Design review of a helical minibinder for a bacterial glyoxalase family protein

The target is a bacterial glyoxalase/bleomycin resistance/dioxygenase family protein: MKRFHVNVRIKDLTESVAFYTALFGTEPTVLKEDYAKWMLEDPRINFAISLRPENAGIEHLGIQAESPEELIEVYGRLKNAKATIREEGKCTCCYAKSEKSWITDPQGVDWEAFYTFGSATVYGEGQNARPASQTQNAVEV

The starting binder has 74 residues: HSSSSSSSSDDAARGFREFLRSLWEALENGDLSDDFFRMARELAEAARESGGDPKEFAQAAARAYNRWLSSSSS

Predicted complex (target, then binder):
Amino acid sequence: MKRFHVNVRIKDLTESVAFYTALFGTEPTVLKEDYAKWMLEDPRINFAISLRPENAGIEHLGIQAESPEELIEVYGRLKNAKATIREEGKCTCCYAKSEKSWITDPQGVDWEAFYTFGSATVYGEGQNARPASQTQNAVEV
Amino acid sequence: HSSSSSSSSDDAARGFREFLRSLWEALENGDLSDDFFRMARELAEAARESGGDPKEFAQAAARAYNRWLSSSSS
């Protein structure tokens, strides 16, 4: 089963967490100083907020798959809907390790299509994020 | 029972949850139509209009959802 994902820029974390906790009726699944996430089950929404006090809007929209097979299915549906797909491969985003692609839909909006397979210690920023937990080169020291 | 009226914050919260549910239902059913992507764009624009305020976002999203219901069903 897939989740609809949205990451919304907010100006005040405490106010926003209180509002969305009341609205969704549950506490966030992830809570950091600059980020919160609700992984809802009914409906299946991955709703995230990121503290950006000087820049309103969204960070991104997304389609979260539960498996690599589901991700491939999503790609097929997006191609049928005339979306453009750019694969990114494995990345770190929003304290998570994921396999993802960027999609431009027919309205010109960018989406993330991703499957999450781990967590990370860094708050990623989409495709520009660096892996934080380790470089493979640290072995020499 | 039909509770609280239009333009209240309760109405906005309800409209916002319905909007998210409709997006998820379309995704789950594979109904990735032009209307689905237009709805998603409207959600993104509502977030921009909100200025980062969650109450403003819910209100803007509820307005966008109502607009989508009017245009997509006709």

The site is a broad, mostly hydrophobic surface. Target strands supply Phe4, Val8, Ile45, Phe47, Ile63 and Trp111, flanked by helices bearing Phe19, Leu23 and Phe24 on one side and Arg77 and Leu78 on the other. The binder lays three helices against it. All structures and outcomes here are model predictions, and experiments might show something different. Mutations are always in the binder, and each variant is compared with the baseline, the best design so far.

The first variant combines Leu23Asn, Phe36Met, Ala44Glu and Asp53Glu, and the modelled interface deteriorates sharply, leaving no reliable pose. In the baseline, binder Leu23, Phe36 and Ala44 rest on target Phe4, Trp111 and Ile58, respectively. Putting an amide and a charge against hydrophobic partners is probably costly, as may be losing the ring at 36.

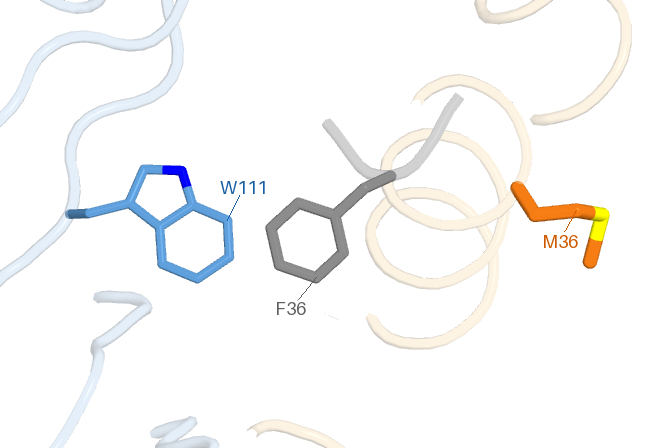
Phe36Met near target Trp111, with the variant laid onto the baseline pose and, as in all close-ups, the old side chain gray, the new one orange and target residues blue. These views use one predicted model apiece and draw its polar contacts as dashes; some don't hold up in repeat predictions, and the text doesn't count them.

With Ala13Gly, Phe37Gln, Leu43Met and Lys55Arg, the modelled interface also deteriorates greatly, and the binder cannot be placed with confidence. Binder Phe37 in helix 2 normally lies among target Leu78, Ala81, Asp105, Pro106 and Trp111. Polar glutamine is a likely misfit there, though the other mutations may contribute.

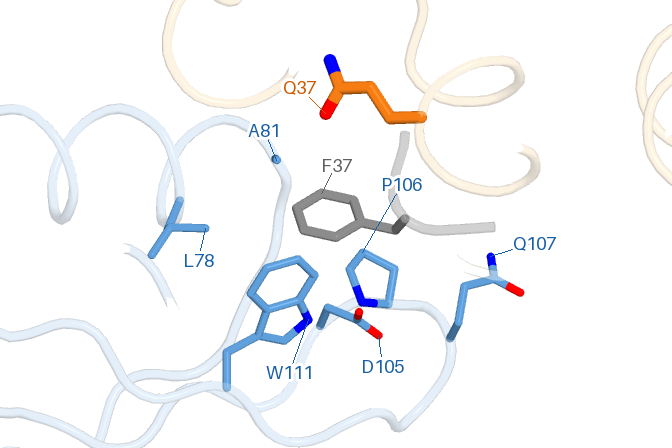
Phe37Gln laid onto the baseline pose, among target Leu78, Ala81, Pro106 and Trp111.

Arg17Trp, Leu20Trp, Pro54Leu and Lys55Gln together make the modelled interface deteriorate severely. No dependable pose emerges. Binder Leu20 had fitted against target Phe24 and Ile45, where tryptophan may be too large. Binder Pro54, at the start of helix 3, had nestled against target Ser16, Phe19 and Tyr20, and leucine changes both its shape and its backbone constraint.

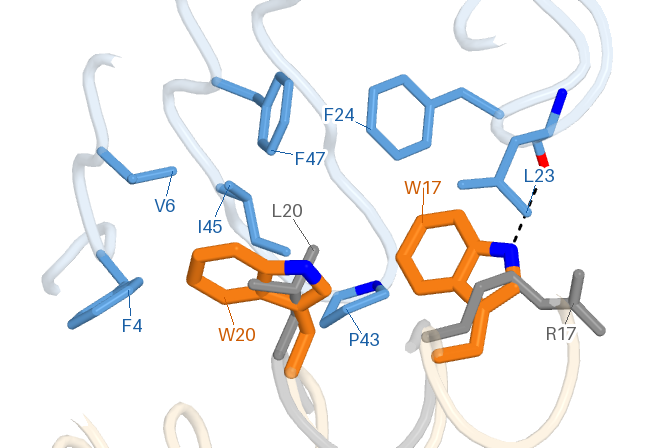
Leu20Trp and Arg17Trp near target Leu23, Phe24, Ile45 and Phe47.

The next variant carries Phe37Gln, Ala40Ile, Ala44Ile and Ala58Trp. Its modelled interface deteriorates heavily, and its placement is uncertain. Besides removing the ring at 37 again, it enlarges three alanines that face target Trp111, Ile58 and Phe19. Small residues let a helix approach closely, so crowding is a plausible cause.

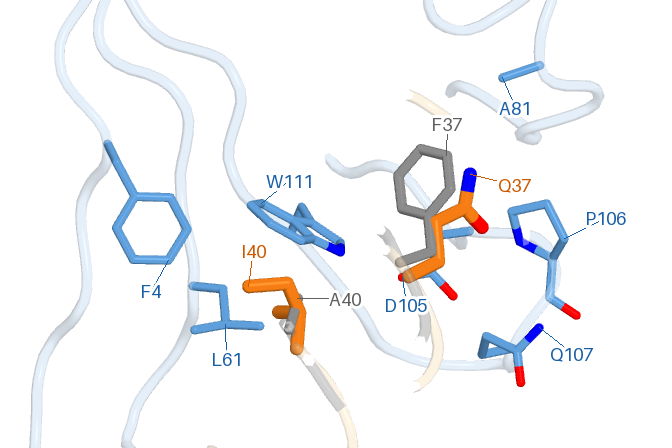
Phe37Gln and Ala40Ile laid onto the baseline pose, near target Phe4, Pro106 and Trp111.

Under Gly30Gln, Arg38His, Arg41Gln and Ala58Phe, the modelled interface deteriorates. Binder Gln41 still touches target Gln107, but lacks the arginine's hydrogen bond to that backbone and its contact with target Val109. Binder Phe58 reaches target Leu23 as well as Phe19, while binder Ala13 and Arg17 lose their contacts with that leucine, suggesting that the large ring displaces helix 1. A new salt bridge from binder Asp31 to target Arg77 does not make up the difference.

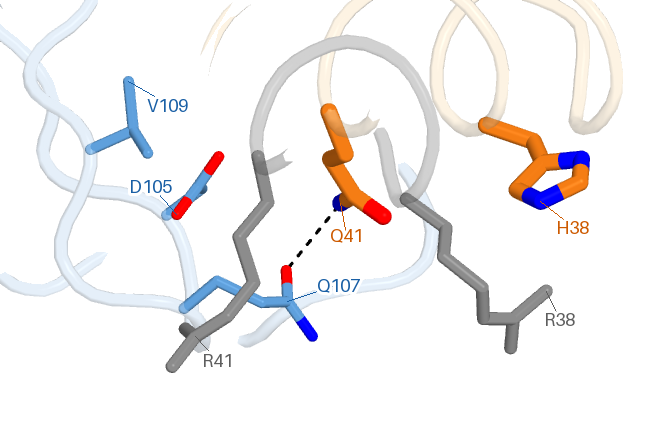
Arg41Gln and Arg38His beside target Asp105, Gln107 and Val109.

Ala13Leu, Ala47Leu and Pro54Leu come next, and the modelled interface deteriorates drastically, with no trustworthy pose. The original binder residues sit against target Leu23, Gly57 and the Phe19 region, respectively. Leucine keeps all three positions hydrophobic, so the trouble probably lies in size or backbone shape.

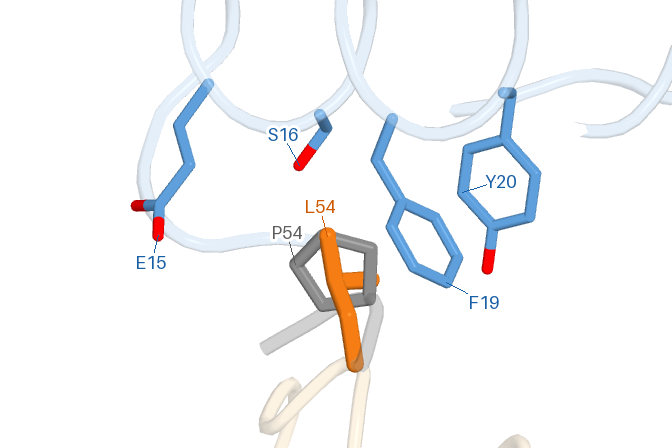
Pro54Leu beside target Ser16, Phe19 and Tyr20.

With Ser2Pro, Leu32Phe, Arg41Lys and Gly51Arg, the modelled interface improves, and this variant becomes the baseline. Binder Phe32, in the loop after helix 1, keeps the leucine's contacts with target Arg77 and Leu78 and extends to target Ile63. Binder Lys41 gives up the hydrogen bond but still lies along target Gln107 and Val109. Binder Pro2 has no stable contact, and Arg51 only grazes the target. Fuller hydrophobic packing at 32 is the most visible explanation, although that mutation is not tested alone.

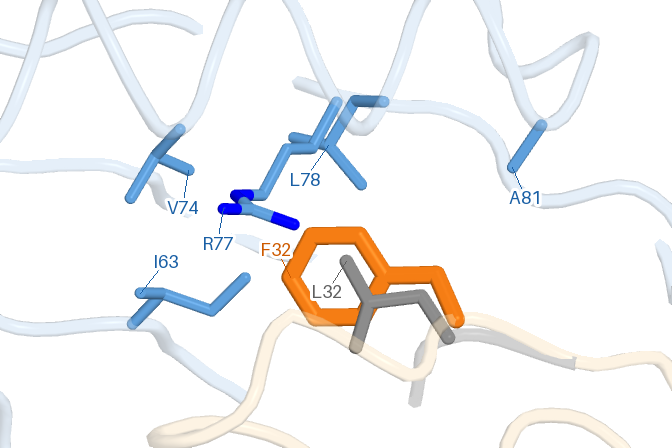
Leu32Phe among target Ile63, Val74, Arg77 and Leu78.

On this baseline, Arg17Glu, Arg21Lys, Pro54Leu and Phe57Val cause the modelled interface to deteriorate steeply, and the pose becomes unreliable. Binder Arg17 had hydrogen-bonded to the backbone of target Leu23, and binder Arg21 had formed a salt bridge with target Asp42. Valine probably cannot reach target Val8 and Phe47 as binder Phe57 does. Pro54Leu is again part of a large loss, though never in isolation.

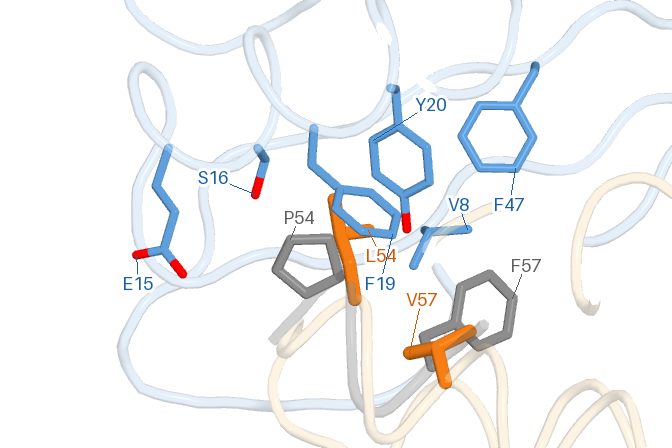
Pro54Leu and Phe57Val laid onto the baseline pose, near target Val8, Phe19, Tyr20 and Phe47.

Asp11Glu, Leu23Ile, Ala26Gly and Gln59Arg leave the modelled interface essentially unchanged, so the baseline stays. Binder Ile23 meets target Phe4 as leucine did, consistent with their matching size and hydrophobicity. The other three positions have no lasting target contact before or after.

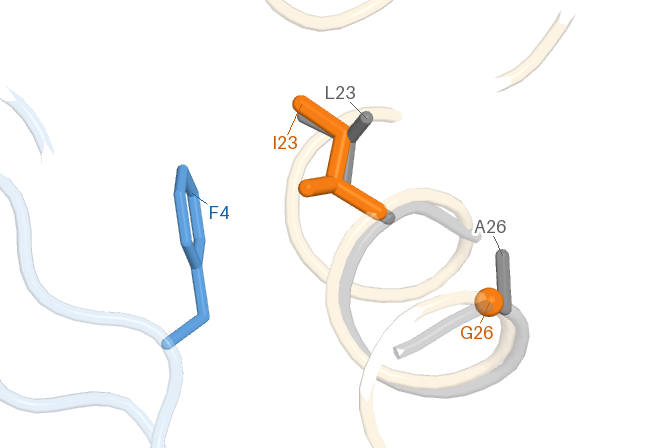
Leu23Ile and Ala26Gly with target Phe4.

When Leu23Trp, Leu27Val, Lys41Ser and Phe57Ala are combined, the modelled interface deteriorates greatly and no pose is convincing. Tryptophan may crowd target Phe4. The other mutations shorten side chains that had reached the target: binder Leu27 to Lys2, Arg3, Phe4 and Ile63, binder Lys41 to Gln107 and Val109, and binder Phe57 to Val8 and Phe47.

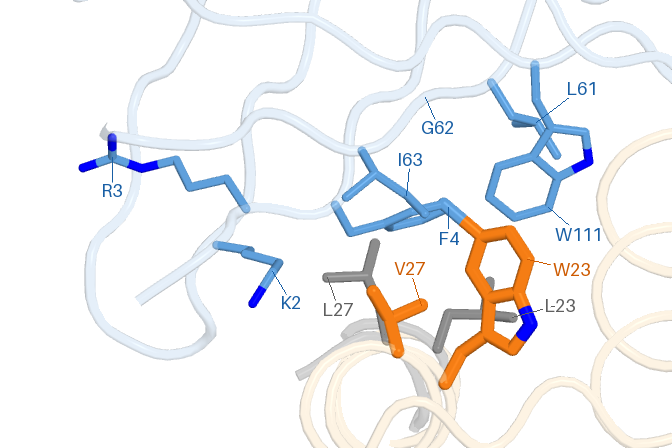
Leu27Val and Leu23Trp near target Lys2, Arg3, Phe4 and Ile63.

The modelled interface holds about level with Leu27Ile, Phe37Trp and Arg48Met, which are not kept. Binder Ile27 loses target Arg3 but retains Lys2, Phe4 and Ile63. Binder Trp37 trades target Ala81 for Trp111 while keeping Leu78, Asp105 and Pro106, so this pocket appears to accept either aromatic. Binder position 48 remains peripheral.

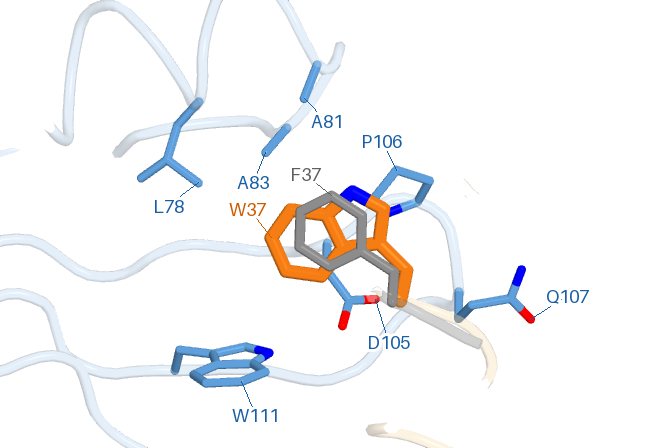
Phe37Trp among target Leu78, Ala81, Asp105, Pro106 and Trp111.

Phe16Ile, Trp24Tyr, Glu28Gly and Phe32Tyr form a variant whose modelled interface deteriorates. Binder Ile16 keeps only target Leu23, losing the aromatic partners Tyr20, Phe24 and Phe47. Binder Trp24 and Glu28 had both hydrogen-bonded to the backbone of target Lys2, and neither replacement does; the glutamate's salt bridge to that lysine goes too. Binder Tyr32 no longer reaches target Ile63, perhaps because its hydroxyl resists burial. Any of these losses could matter.

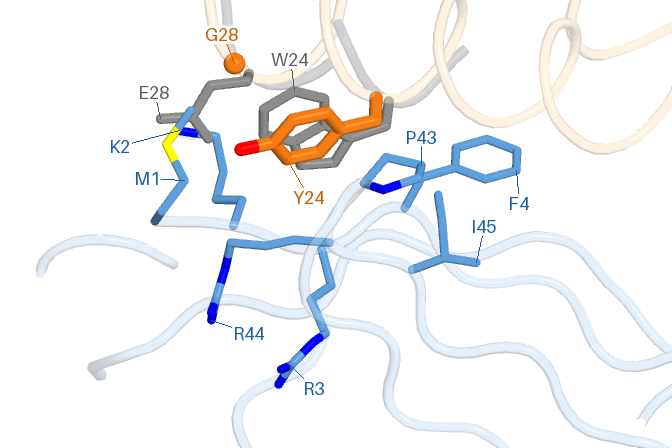
Trp24Tyr and Glu28Gly near target Met1, Lys2, Pro43 and Arg44.

Ala58Val, Ser70Arg and Ser74Gln are tried together, and the modelled interface improves, giving a new baseline. Only binder position 58 touches the target, resting on Phe19 both before and after. Valine may fill that space better than alanine without the bulk of phenylalanine or tryptophan. The contacts do not really explain the gain, however, since none is added, and binder Arg17 and Leu20 lose target Leu23 and Phe24, respectively.

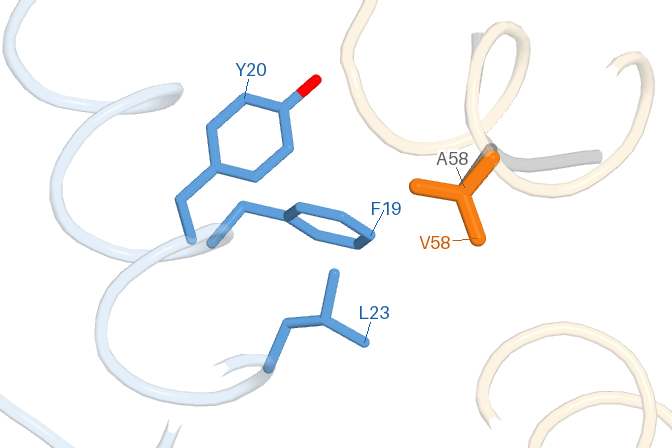
Ala58Val beside target Phe19, Tyr20 and Leu23.

With Leu23Met, Leu27Arg, Phe36Leu and Lys55Ala, the modelled interface deteriorates sharply, and the binder has no settled placement. Arginine at 27 brings a positive charge to the hydrophobic target Phe4 and Ile63, beside target Lys2 and Arg3, which is probably unfavorable. The variant also removes binder Phe36's ring from target Trp111 and the long Lys55 side chain from target Phe19.

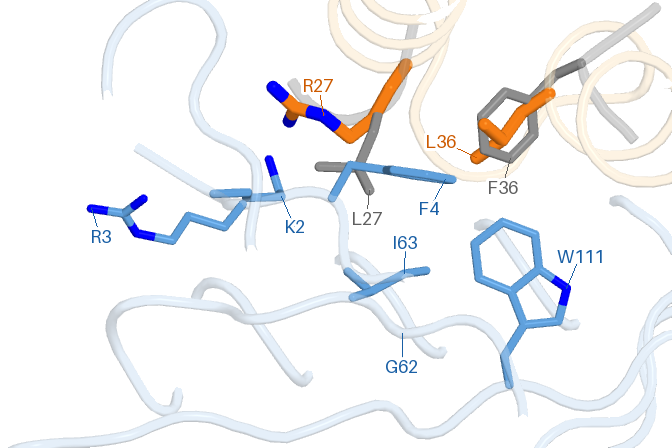
Leu27Arg and Phe36Leu laid onto the baseline pose, near target Lys2, Phe4, Ile63 and Trp111.

Leu23Ile, Leu27Ile and Glu45Asp make no appreciable difference to the modelled interface and are not carried forward. Both isoleucines stay on target Phe4, and binder Leu20 and Trp24 now touch it too, while binder Ile27 again loses target Arg3. Binder position 45 has no regular target partner.

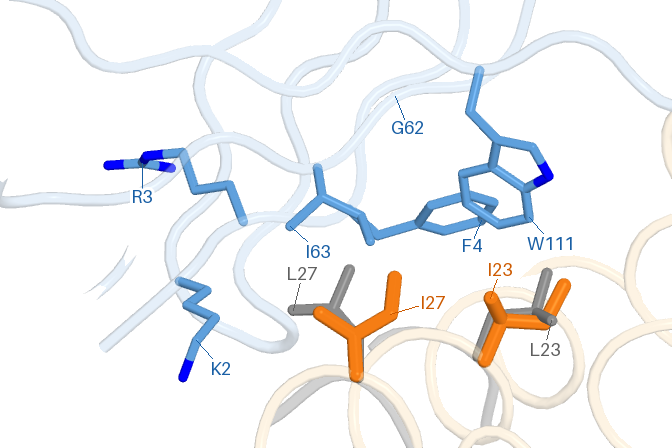
Leu27Ile and Leu23Ile around target Phe4 and Ile63.

For Leu27Ile, Asn66Arg and Ser73Ala, the modelled interface is much the same, and the baseline stands. Binder Ile27 repeats its earlier contacts, and neither helix 3 mutation engages the target. Small packing gains elsewhere accompany the loss of a hydrogen bond from the binder Gly30 backbone to target Arg77.

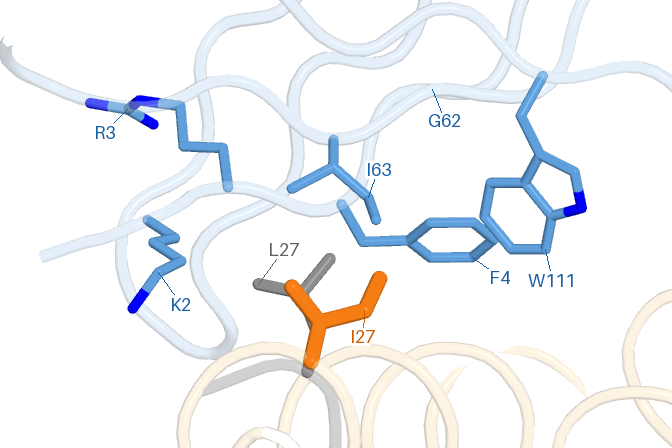
Leu27Ile near target Lys2, Arg3, Phe4 and Ile63.

The best design overall carries Ser2Pro, Leu32Phe, Arg41Lys, Gly51Arg, Ala58Val, Ser70Arg and Ser74Gln. Its modelled interface is confidently predicted and greatly improved over the start: HPSSSSSSSDDAARGFREFLRSLWEALENGDFSDDFFRMAKELAEAARESRGDPKEFVQAAARAYNRWLRSSSQ

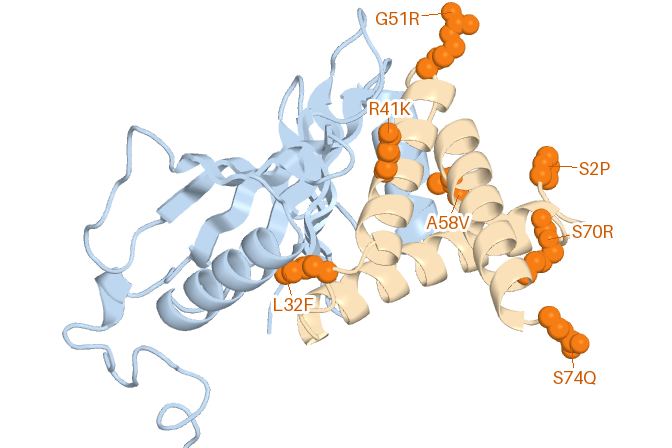
The final complex, with the target pale blue, the binder pale orange and side chains that differ from the start shown as orange spheres.

The predictions favor a binder that matches this hydrophobic surface closely in size, although every variant mixes mutations and single-position preferences remain inferences. Aromatics appear to carry much of the interface: binder Phe16 and Phe57 around target Phe47, Phe32 against target Ile63 and Leu78, and Phe36 and Phe37 on target Trp111, with tryptophan tolerated at 37. Target Phe4 accepts leucine or isoleucine at binder 23 and 27, and target Ile45 pairs with binder Leu20. Along target Phe19, the favored design has Pro54 and a modest valine at 58. At the rim, it keeps binder Trp24 and Glu28 bonded to the backbone of target Lys2, binder Arg21 paired with target Asp42, and a long side chain at 41 reaching target Val109. The predictions argue against polar or charged residues at binder 23, 27, 37 and 44, smaller residues at 16, 36 and 57, leucine at 54, and large side chains at 40, 44, 47 and 58.